A tyrosine stands out on this target, set in a short loop between two strands. Its ring offers a broad face to pack against, and its hydroxyl can hydrogen bond. The target is a CARDB domain-containing protein from Thermoprotei, possibly just one domain of it, and the binder is an antibody Fv with a heavy chain (HC) and a light chain (LC). All structures and binding changes here come from computation on predicted interfaces, not from measurement.

Target sequence: MSEQIRIEGVSIKLSENKPGIYKITIFIKNVGEVKADINSAYVFNIYGNVFCSEILNISLQPGEVNTISLECKLEERAPYFAKVATKKGQESLYSFNI

Starting design: VH: QVQLQESGAELVRPGASVKLSCKASGYTFTKHGMNWVKQRPGQGLEWIGNIIPFDGSTNYNQKFKDKATLTVDKSSNTAYIQLSSPTSEDSAVYYCTRADDSLDYWGQGTTLTVSA VL: DIQLTQSPALMSASPGEKVTMTCSASSSVSNVYWYQQKPRSSPKPWIYLTSRLASGVPARFSGSGSGTSYSLTISSMEAEDAATYYCQQYYDLKATFGGGTKLELK

The predicted pose of the binder on its target:
């Protein structure tokens, strides 16, 4: 209850001259009552295939927002999920389509 | 060159916990979810769940939530399914199958027989 | 949970016949996937993202559909097409399979 994070949205930008490569920017907010220590983020599909990932060390105070950028090779019209996790095991998922 | 090699056939008594394995080769293990599928003799396919080796996170079919436990050993590129308290209903072929845009590679299947 | 109902459960076709089998979802899904399984063999990916053929699948196969209604079609039956075909979908990070359509050579 005290630690809680939420992905507020993702921004999707196709890399020019790199077919199928997207910059995915994840907007992450601490919506809980205590500091959240973010340790990972990744983009995956419904089968669990991981297309891009980062190990992170980002601290968010309550109410704070930050961004996480990933570069991913993705298929058009396919569904994906972004996930952000804390060191204490809290996580947030966000579905999006290319 | 992608291969999923499952463990050999098992014969167990009811209630004796069993752990089946799936050794992966030919790809980056941590980038592909591993899925497990059950097929009873003469019947269709049932999805048990998946595990994402990157962080060990799991998603289960609710029917199997209290029956199956999925784990991975990243050092050996091996996925496991453990079945608790087997009954005759658990006698089946168990497949491991790799995720990509679909379930693109399947193991050969492991036959589990729970003796009556 | 979303249920997939495949129809018919069993069918037969002579060489050269057009074959169509269906997969109906209890509520709308984004895509359906198809797998072919022959006796004593692992399932093989056959059609993904509703209409895209997996590697090595003959061009006589096609997939179509949207919402709750999906189908697999063989434009001209061949003997090696006799198999059981399963549809699958993912919803809310959970997969379900249909009950299968067994296709026999007549």
């Amino acid at each position: 209850m005290s630690e809680q994070i939420r992905i507020e949205g993702v921004s999707i930008k196709l890399s020019e001259n790199k077919p199928g490569i997207y910059k995915i920017t994840i907007f992450i907010k601490n919506v809980g009552e205590v500091k959240a220590d973010i340790n990972s983020a990744y983009v995956f599909n419904i089968y669990g295939n991981v297309f891009c990932s980062e190990i992170l060390n980002i601290s968010l105070q309550p109410g704070e927002v930050n961004t996480i950028s990933l570069e991913c090779k993705l298929e058009e019209r396919a569904p994906y999920f972004a996930k952000v996790a804390t060191k204490k095991g809290q996580e947030s998922l966000y579905s999006f389509n290319i | 060159q992608v291969q999923l090699q499952e463990s050999g056939a098992e014969l167990v008594r009811p209630g004796a916990s069993v752990k089946l394995s799936c050794k992966a080769s030919g790809y980056t293990f941590t980038k592909h979810g591993m899925n497990w599928v059950k097929q009873r003799p003469g019947q269709g396919l049932e999805w048990i769940g998946n595990i994402i080796p990157f962080d060990g996170s799991t998603n289960y079919n609710q029917k199997f939530k209290d029956k199956a436990t999925l784990t991975v050993d990243k050092s050996s590129n091996t996925a496991y399914i453990q079945l608790s308290s087997p009954t005759s209903e658990d006698s089946a072929v168990y497949y491991c199958t790799r995720a990509d845009d679909s379930l693109d590679y399947w193991g050969q299947g492991t036959t589990l027989t729970v003796s009556a | 949970d979303i249920q997939l109902t495949q129809s018919p459960a069993l069918m037969s076709a002579s060489p050269g016949e057009k074959v169509t089998m269906t997969c109906s979802a209890s509520s709308s899904v984004s895509n359906v996937y198809w797998y072919q399984q022959k006796p004593r063999s692992s399932p093989k990916p056959w059609i993904y993202l509703t209409s895209r053929l997996a590697s090595g699948v003959p061009a006589r196969f096609s997939g179509s559909g949207s919402g709750t209604s999906y189908s697999l079609t063989i434009s001209s039956m061949e003997a090696e097409d006799a198999a059981t075909y399963y549809c699958q979908q993912y919803y809310d990070l959970k997969a379900t399979f249909g009950g299968g359509t067994k296709l026999e050579l007549k």

Numbering is sequential along each chain, and binder residues always carry HC or LC. The tyrosine is target Y47, in the loop from I46 to V50, and the binder surrounds it with residues from both chains. Beside the loop, CDR-H2 meets a strand surface bearing target Y42, F44, S53 and K83. Each mutant is compared with the baseline, the best design up to that point, which is initially the starting design.

## Mutant 1: HC S102F and LC R52S

With HC S102F and LC R52S, the binder likely ranks below the baseline. HC S102, in CDR-H3, only grazes target Y47. LC R52, in CDR-L2, forms a salt bridge with target E75 while lying near the like charge of target R77, and serine can do neither. The mutant has no reliable placement on the target, and this pair alone cannot tell us which change is responsible.

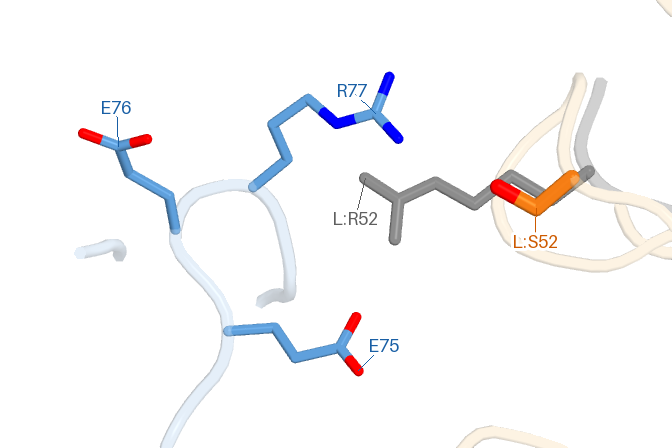
LC R52S near target E75, E76 and R77, with the old side chain gray, the new one orange and target residues blue. Each close-up shows one of several predicted models, with close polar atoms joined by dashes; the text counts only contacts that most of the models share.

## Mutant 2: HC K31R

Predicted affinity following HC K31R is essentially unchanged. This CDR-H1 residue hydrogen bonds to target V50 backbone to backbone, and arginine keeps that bond, which plausibly explains the tolerance. A new bond from HC N50 to the target Y47 backbone brings no evident gain, and the baseline stays.

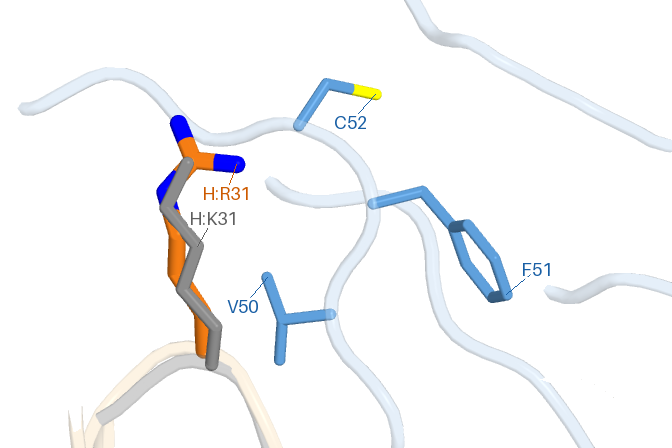
HC K31R beside target V50, F51 and C52.

## Mutant 3: HC I52T

With HC I52T, modelled binding comes out weaker than for the baseline. The CDR-H2 isoleucine rests against target F44 and G48. Threonine is also branched, but shorter and polar, so it probably covers this nonpolar patch less well. Its actual contacts are uncertain because the mutant's pose is unreliable.

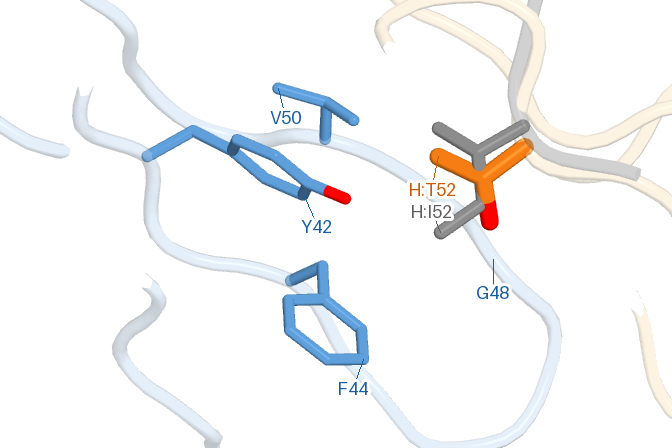
HC I52T with target Y42, F44, G48 and V50.

## Mutant 4: HC G33V and HC D55W

Together, HC G33V and HC D55W are predicted to strongly disfavor binding. HC G33, in CDR-H1, makes a backbone hydrogen bond with target G48. HC D55, in CDR-H2, lies against target Y42, hydrogen bonds to it, and forms a salt bridge with target K83. Valine adds bulk where two backbones meet, and tryptophan removes the charge. No dependable pose emerges, and either change could be the cause.

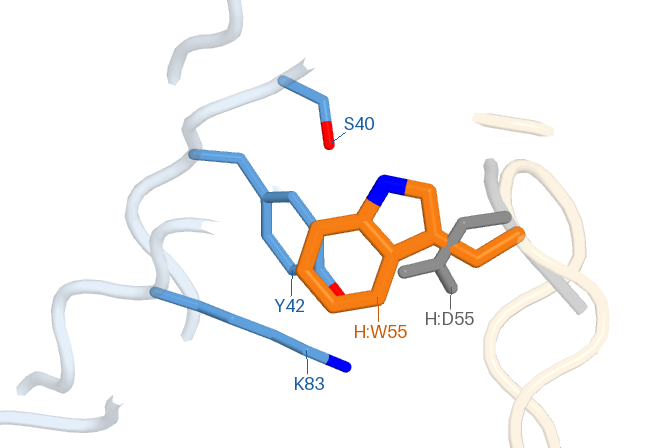
HC D55W, laid onto the earlier design's pose, with target S40, Y42 and K83.

## Mutant 5: HC S57V

With HC S57V, the binder likely ranks far below the baseline. This CDR-H2 serine hydrogen bonds to target K83. Valine has no hydroxyl and would put methyl groups beside a charged amine. That mismatch is a reasonable explanation, though the mutant cannot be placed well enough to confirm it.

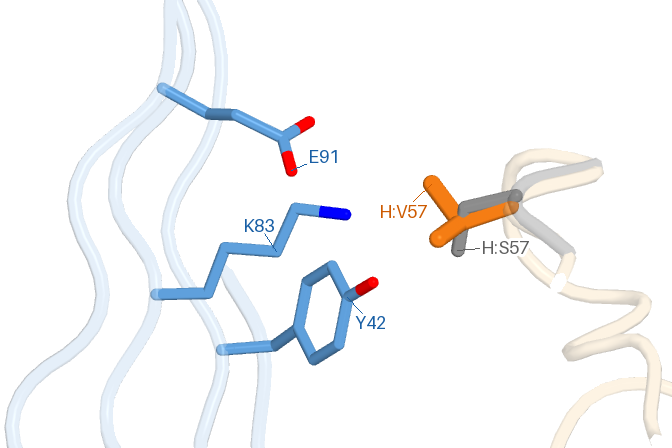
HC S57V, laid onto the earlier design's pose, with target Y42, K83 and E91.

## Mutant 6: HC S57N and HC L103F

Computed affinity following HC S57N and HC L103F turns out lower. Asparagine could in principle accept a hydrogen bond from target K83, but it is longer than serine. HC L103, in CDR-H3, sits against target Y47, where phenylalanine would need more room. The pose is uncertain, and we cannot separate the two effects.

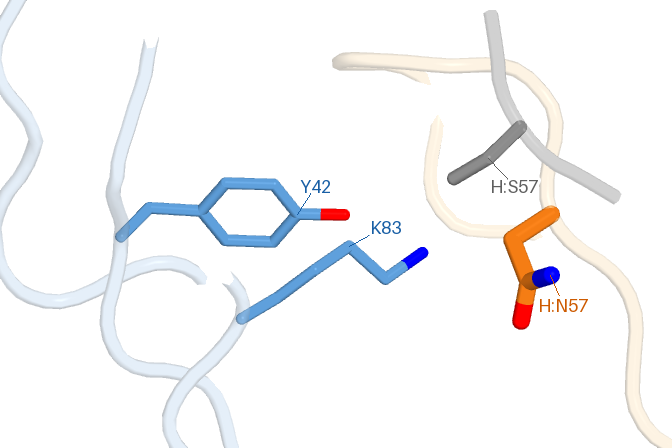
HC S57N near target Y42 and K83.

## Mutant 7: HC S102F

With HC S102F alone, predicted binding is about equal to the baseline, which stays in place. Phenylalanine, like serine, only brushes target Y47, so the extra ring finds little to do. Now recall mutant 1: since this change is neutral by itself, the loss there probably comes from LC R52S, perhaps through removal of the salt bridge to target E75.

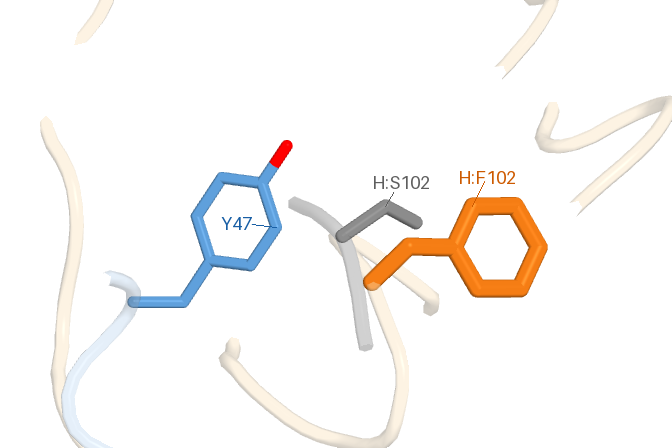
HC S102F beside target Y47.

## Mutant 8: HC D100T

HC D100T, in CDR-H3, is predicted to favor binding. The aspartate hydrogen bonds to target N49 and makes a backbone bond with target N45. Threonine keeps only the latter, while HC N50 gains a bond to the target Y47 backbone. That same bond accompanies no gain in mutant 2, so it is a doubtful explanation. Removing a charge that is costly to bury may matter more. This mutant becomes the baseline.

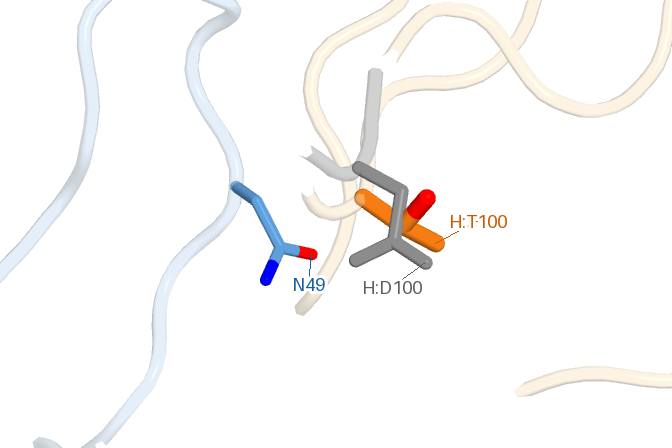
HC D100T beside target N49.

## Mutant 9: HC H32Y

With HC H32Y, the binder likely ranks far below the baseline, which now carries HC T100. The CDR-H1 histidine hydrogen bonds to target N49. Tyrosine is larger and holds its polar group farther out, but with no trustworthy pose for this mutant we cannot tell how the ring is accommodated.

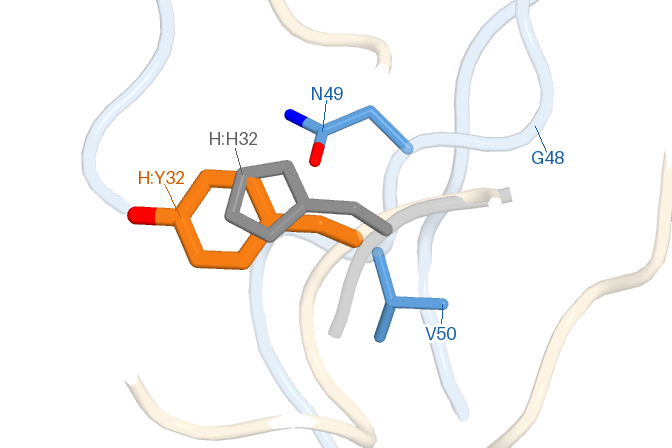
HC H32Y with target G48, N49 and V50.

## Mutant 10: HC H32Q

Predicted affinity following HC H32Q turns out much lower. Glutamine can often stand in for histidine as a hydrogen bonding partner, yet here it only skims target G48 and N49 and the bond disappears. LC Y90 also loses its packing against target Y47, which suggests a wider disturbance in how the loop is held.

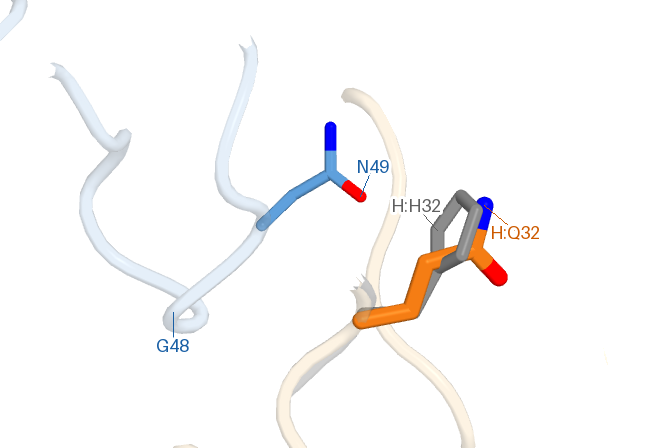
HC H32Q near target G48 and N49.

## Mutant 11: HC F54M and LC N31D

With HC F54M and LC N31D, modelled binding comes out weaker than for the baseline. In CDR-H2, the phenylalanine lies against target Y42 and S53, whereas the more flexible methionine meets Y42 and V50. In CDR-L1, the asparagine lightly touches target R77 and P79, and aspartate makes no lasting contact despite the nearby positive charge.

Elsewhere, HC N35 and HC N50 lose their bonds to the target Y47 backbone, and HC A99 loses its packing with target N49. LC Y33 gains a hydrogen bond to target Y47, and LC L93 reaches target I46. Losing the flat ring may hurt, but neither change is tested alone.

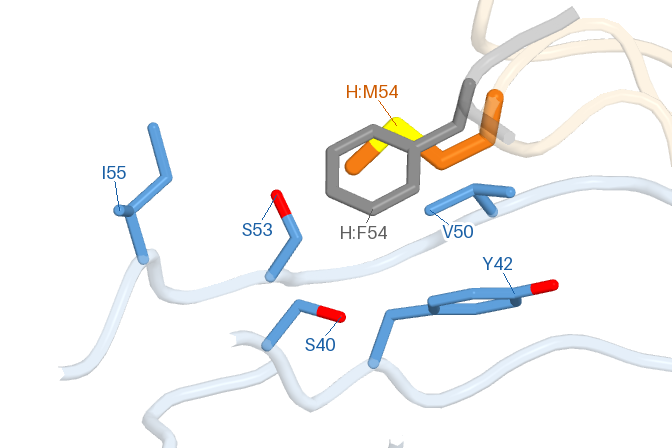
HC F54M with target S40, Y42, V50, S53 and I55.

## Mutant 12: HC H32Y and LC A95S

Together, HC H32Y and LC A95S are predicted to favor binding. The tyrosine gives up the histidine's bond to target N49 and only grazes G48 and N49. LC position 95, in CDR-L3, has no persistent target contact as either alanine or serine. Around them the interface shifts: HC D101 settles against target Y47, LC Y33 hydrogen bonds to it, and LC L93 reaches target F44. The HC N35, N50 and A99 contacts lost in mutant 11 are lost here too, so they appear dispensable.

Compare mutant 9, where HC H32Y alone fares very badly. Adding LC A95S reverses the outcome, perhaps by adjusting how the chains sit together, although its contacts do not show how. Both changes enter the baseline.

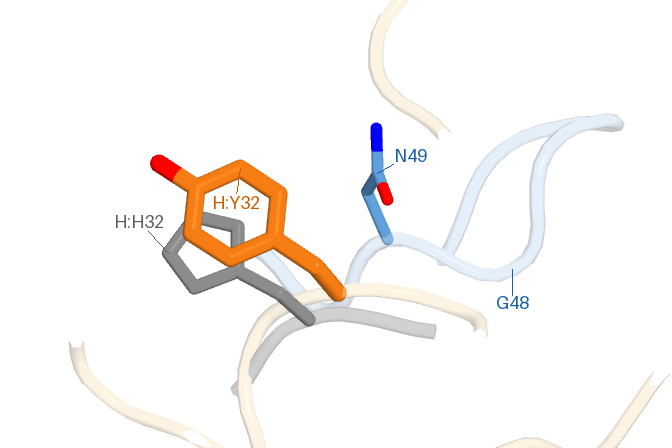
HC H32Y beside target G48 and N49.

## Mutant 13: LC Y90Q

With LC Y90Q, the binder likely ranks far below the baseline. This CDR-L3 tyrosine lies against target I46 and Y47. Glutamine still reaches both, but HC D101 loses its contact with Y47. Touching the same residues is evidently not enough: a slim polar side chain probably supports the loop less well than a broad ring.

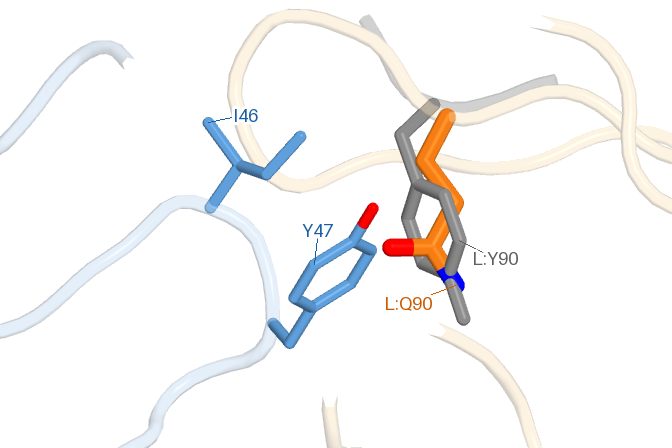
LC Y90Q against target I46 and Y47.

## Mutant 14: HC G33V

Computed affinity following HC G33V turns out much lower, and the mutant has no reliable pose. Glycine, lacking a side chain, lets the backbone come close enough to bond with target G48, and valine probably obstructs that approach. This change could therefore account for mutant 4, although the baseline differs and HC D55W remains untested alone.

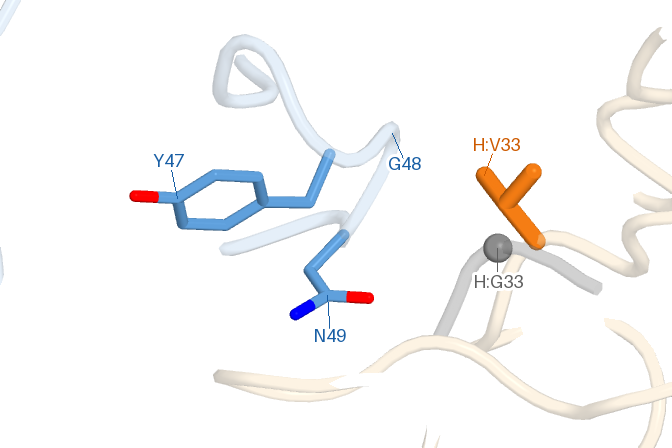
HC G33V with target Y47, G48 and N49.

## Mutant 15: HC I52Y

With HC I52Y, predicted binding is far weaker than for the baseline. The isoleucine fits against target F44 and G48, and the tyrosine mutant cannot be placed with confidence. Both a smaller and a larger side chain, each with a hydroxyl, have now lost ground here, suggesting a snug nonpolar space.

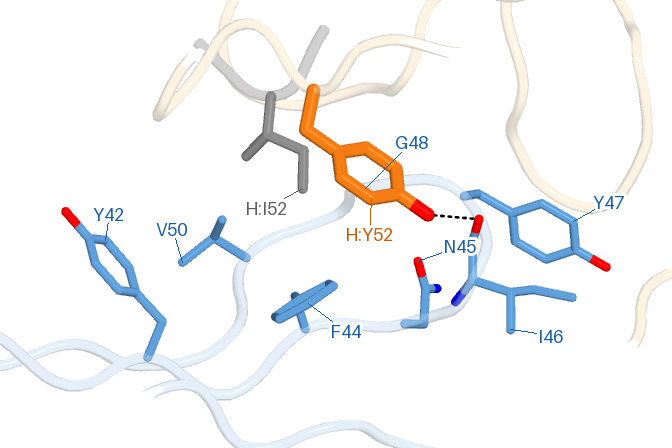
HC I52Y with target Y42, F44, V50 and the intervening residues N45 to G48.

## Mutant 16: HC S102K

HC S102K, in CDR-H3, is predicted to favor binding. In this baseline neither serine nor lysine keeps up any contact with the target, though HC I52 gains packing against target Y42. Direct contacts do not explain the gain; an indirect effect on loop shape or overall charge is possible. The lysine is carried forward.

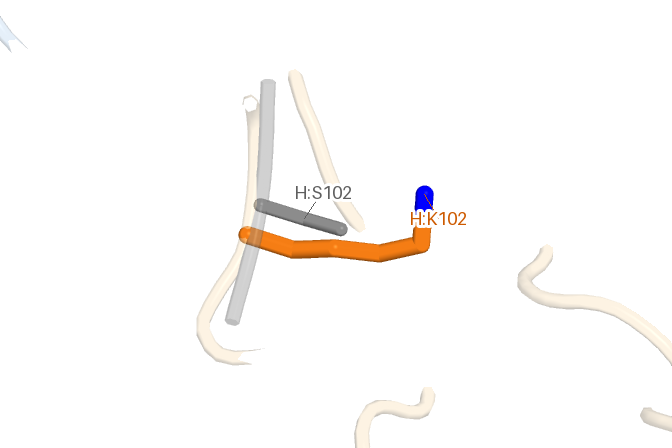
HC S102K, with no target residue close enough to be drawn.

## Mutant 17: HC D101N and LC Y90H

With HC D101N and LC Y90H, the binder likely ranks far below the baseline. Asparagine still lies against target Y47, as the CDR-H3 aspartate does, and histidine still meets target I46 and Y47. The contacts thus leave the loss unexplained. A smaller, more polar ring at LC 90 would fit the lesson of mutant 13, but the lost charge at HC 101 may also contribute.

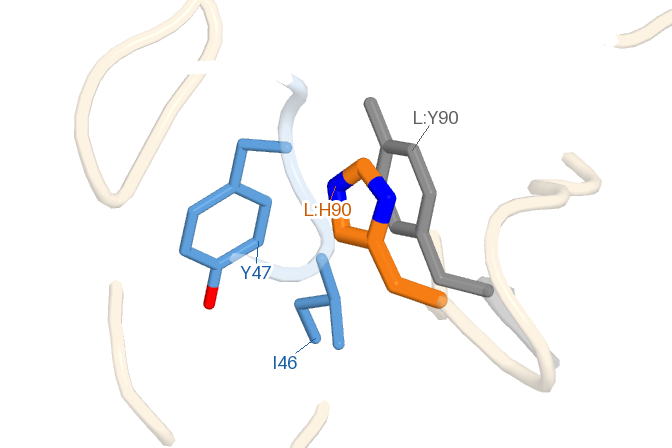
LC Y90H against target I46 and Y47.

## What this target wants

The best design overall is mutant 16, carrying HC H32Y, HC D100T, HC S102K and LC A95S. It is predicted to bind far better than the starting design, and its interface is modelled with confidence.

Final design: VH: QVQLQESGAELVRPGASVKLSCKASGYTFTKYGMNWVKQRPGQGLEWIGNIIPFDGSTNYNQKFKDKATLTVDKSSNTAYIQLSSPTSEDSAVYYCTRATDKLDYWGQGTTLTVSA VL: DIQLTQSPALMSASPGEKVTMTCSASSSVSNVYWYQQKPRSSPKPWIYLTSRLASGVPARFSGSGSGTSYSLTISSMEAEDAATYYCQQYYDLKSTFGGGTKLELK

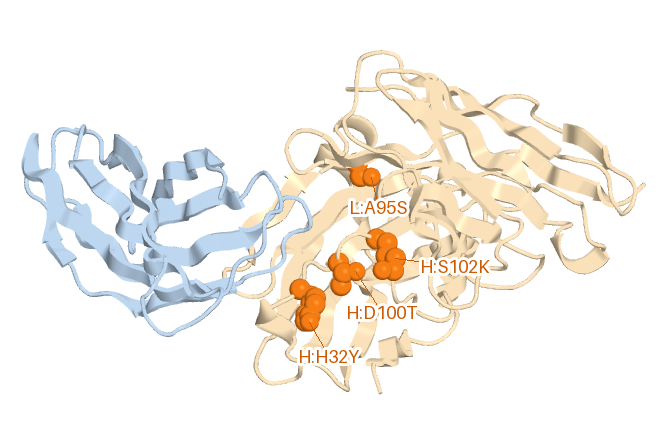
The whole final complex, with the target pale blue, the binder pale orange and the side chains that differ from the start as orange spheres.

The predictions favor enclosing target Y47 from both chains. LC Y90 lays a large aromatic ring against target I46 and Y47, LC Y33 adds packing and a hydrogen bond to Y47, and HC A99 and HC D101 contact it as well. LC L93 supplies nonpolar contact with target F44, I46 and F81. The rest of the loop is held through backbone bonds: HC K31 to target V50, HC G33 to G48 and HC A99 to N49. Arginine serves equally at HC 31, while HC 33 is best left as glycine.

On the strands, the predictions favor a medium-sized nonpolar side chain at HC 52, against target Y42, F44 and G48, and a small hydroxyl at HC 57 for target K83. The best design also keeps the HC F54 ring against target Y42 and the HC D55 salt bridge to K83, though neither is tested alone. Near the edge of the interface, threonine is preferred to aspartate at HC 100, and lysine to serine at HC 102.

They argue against bulk at HC 33, threonine or tyrosine at HC 52, valine at HC 57, glutamine at HC 32 and smaller polar residues at LC 90. Removing LC R52 also looks costly, at least in the starting design. Finally, tyrosine at HC 32 is favored only in the company of LC S95, so those two should be kept together.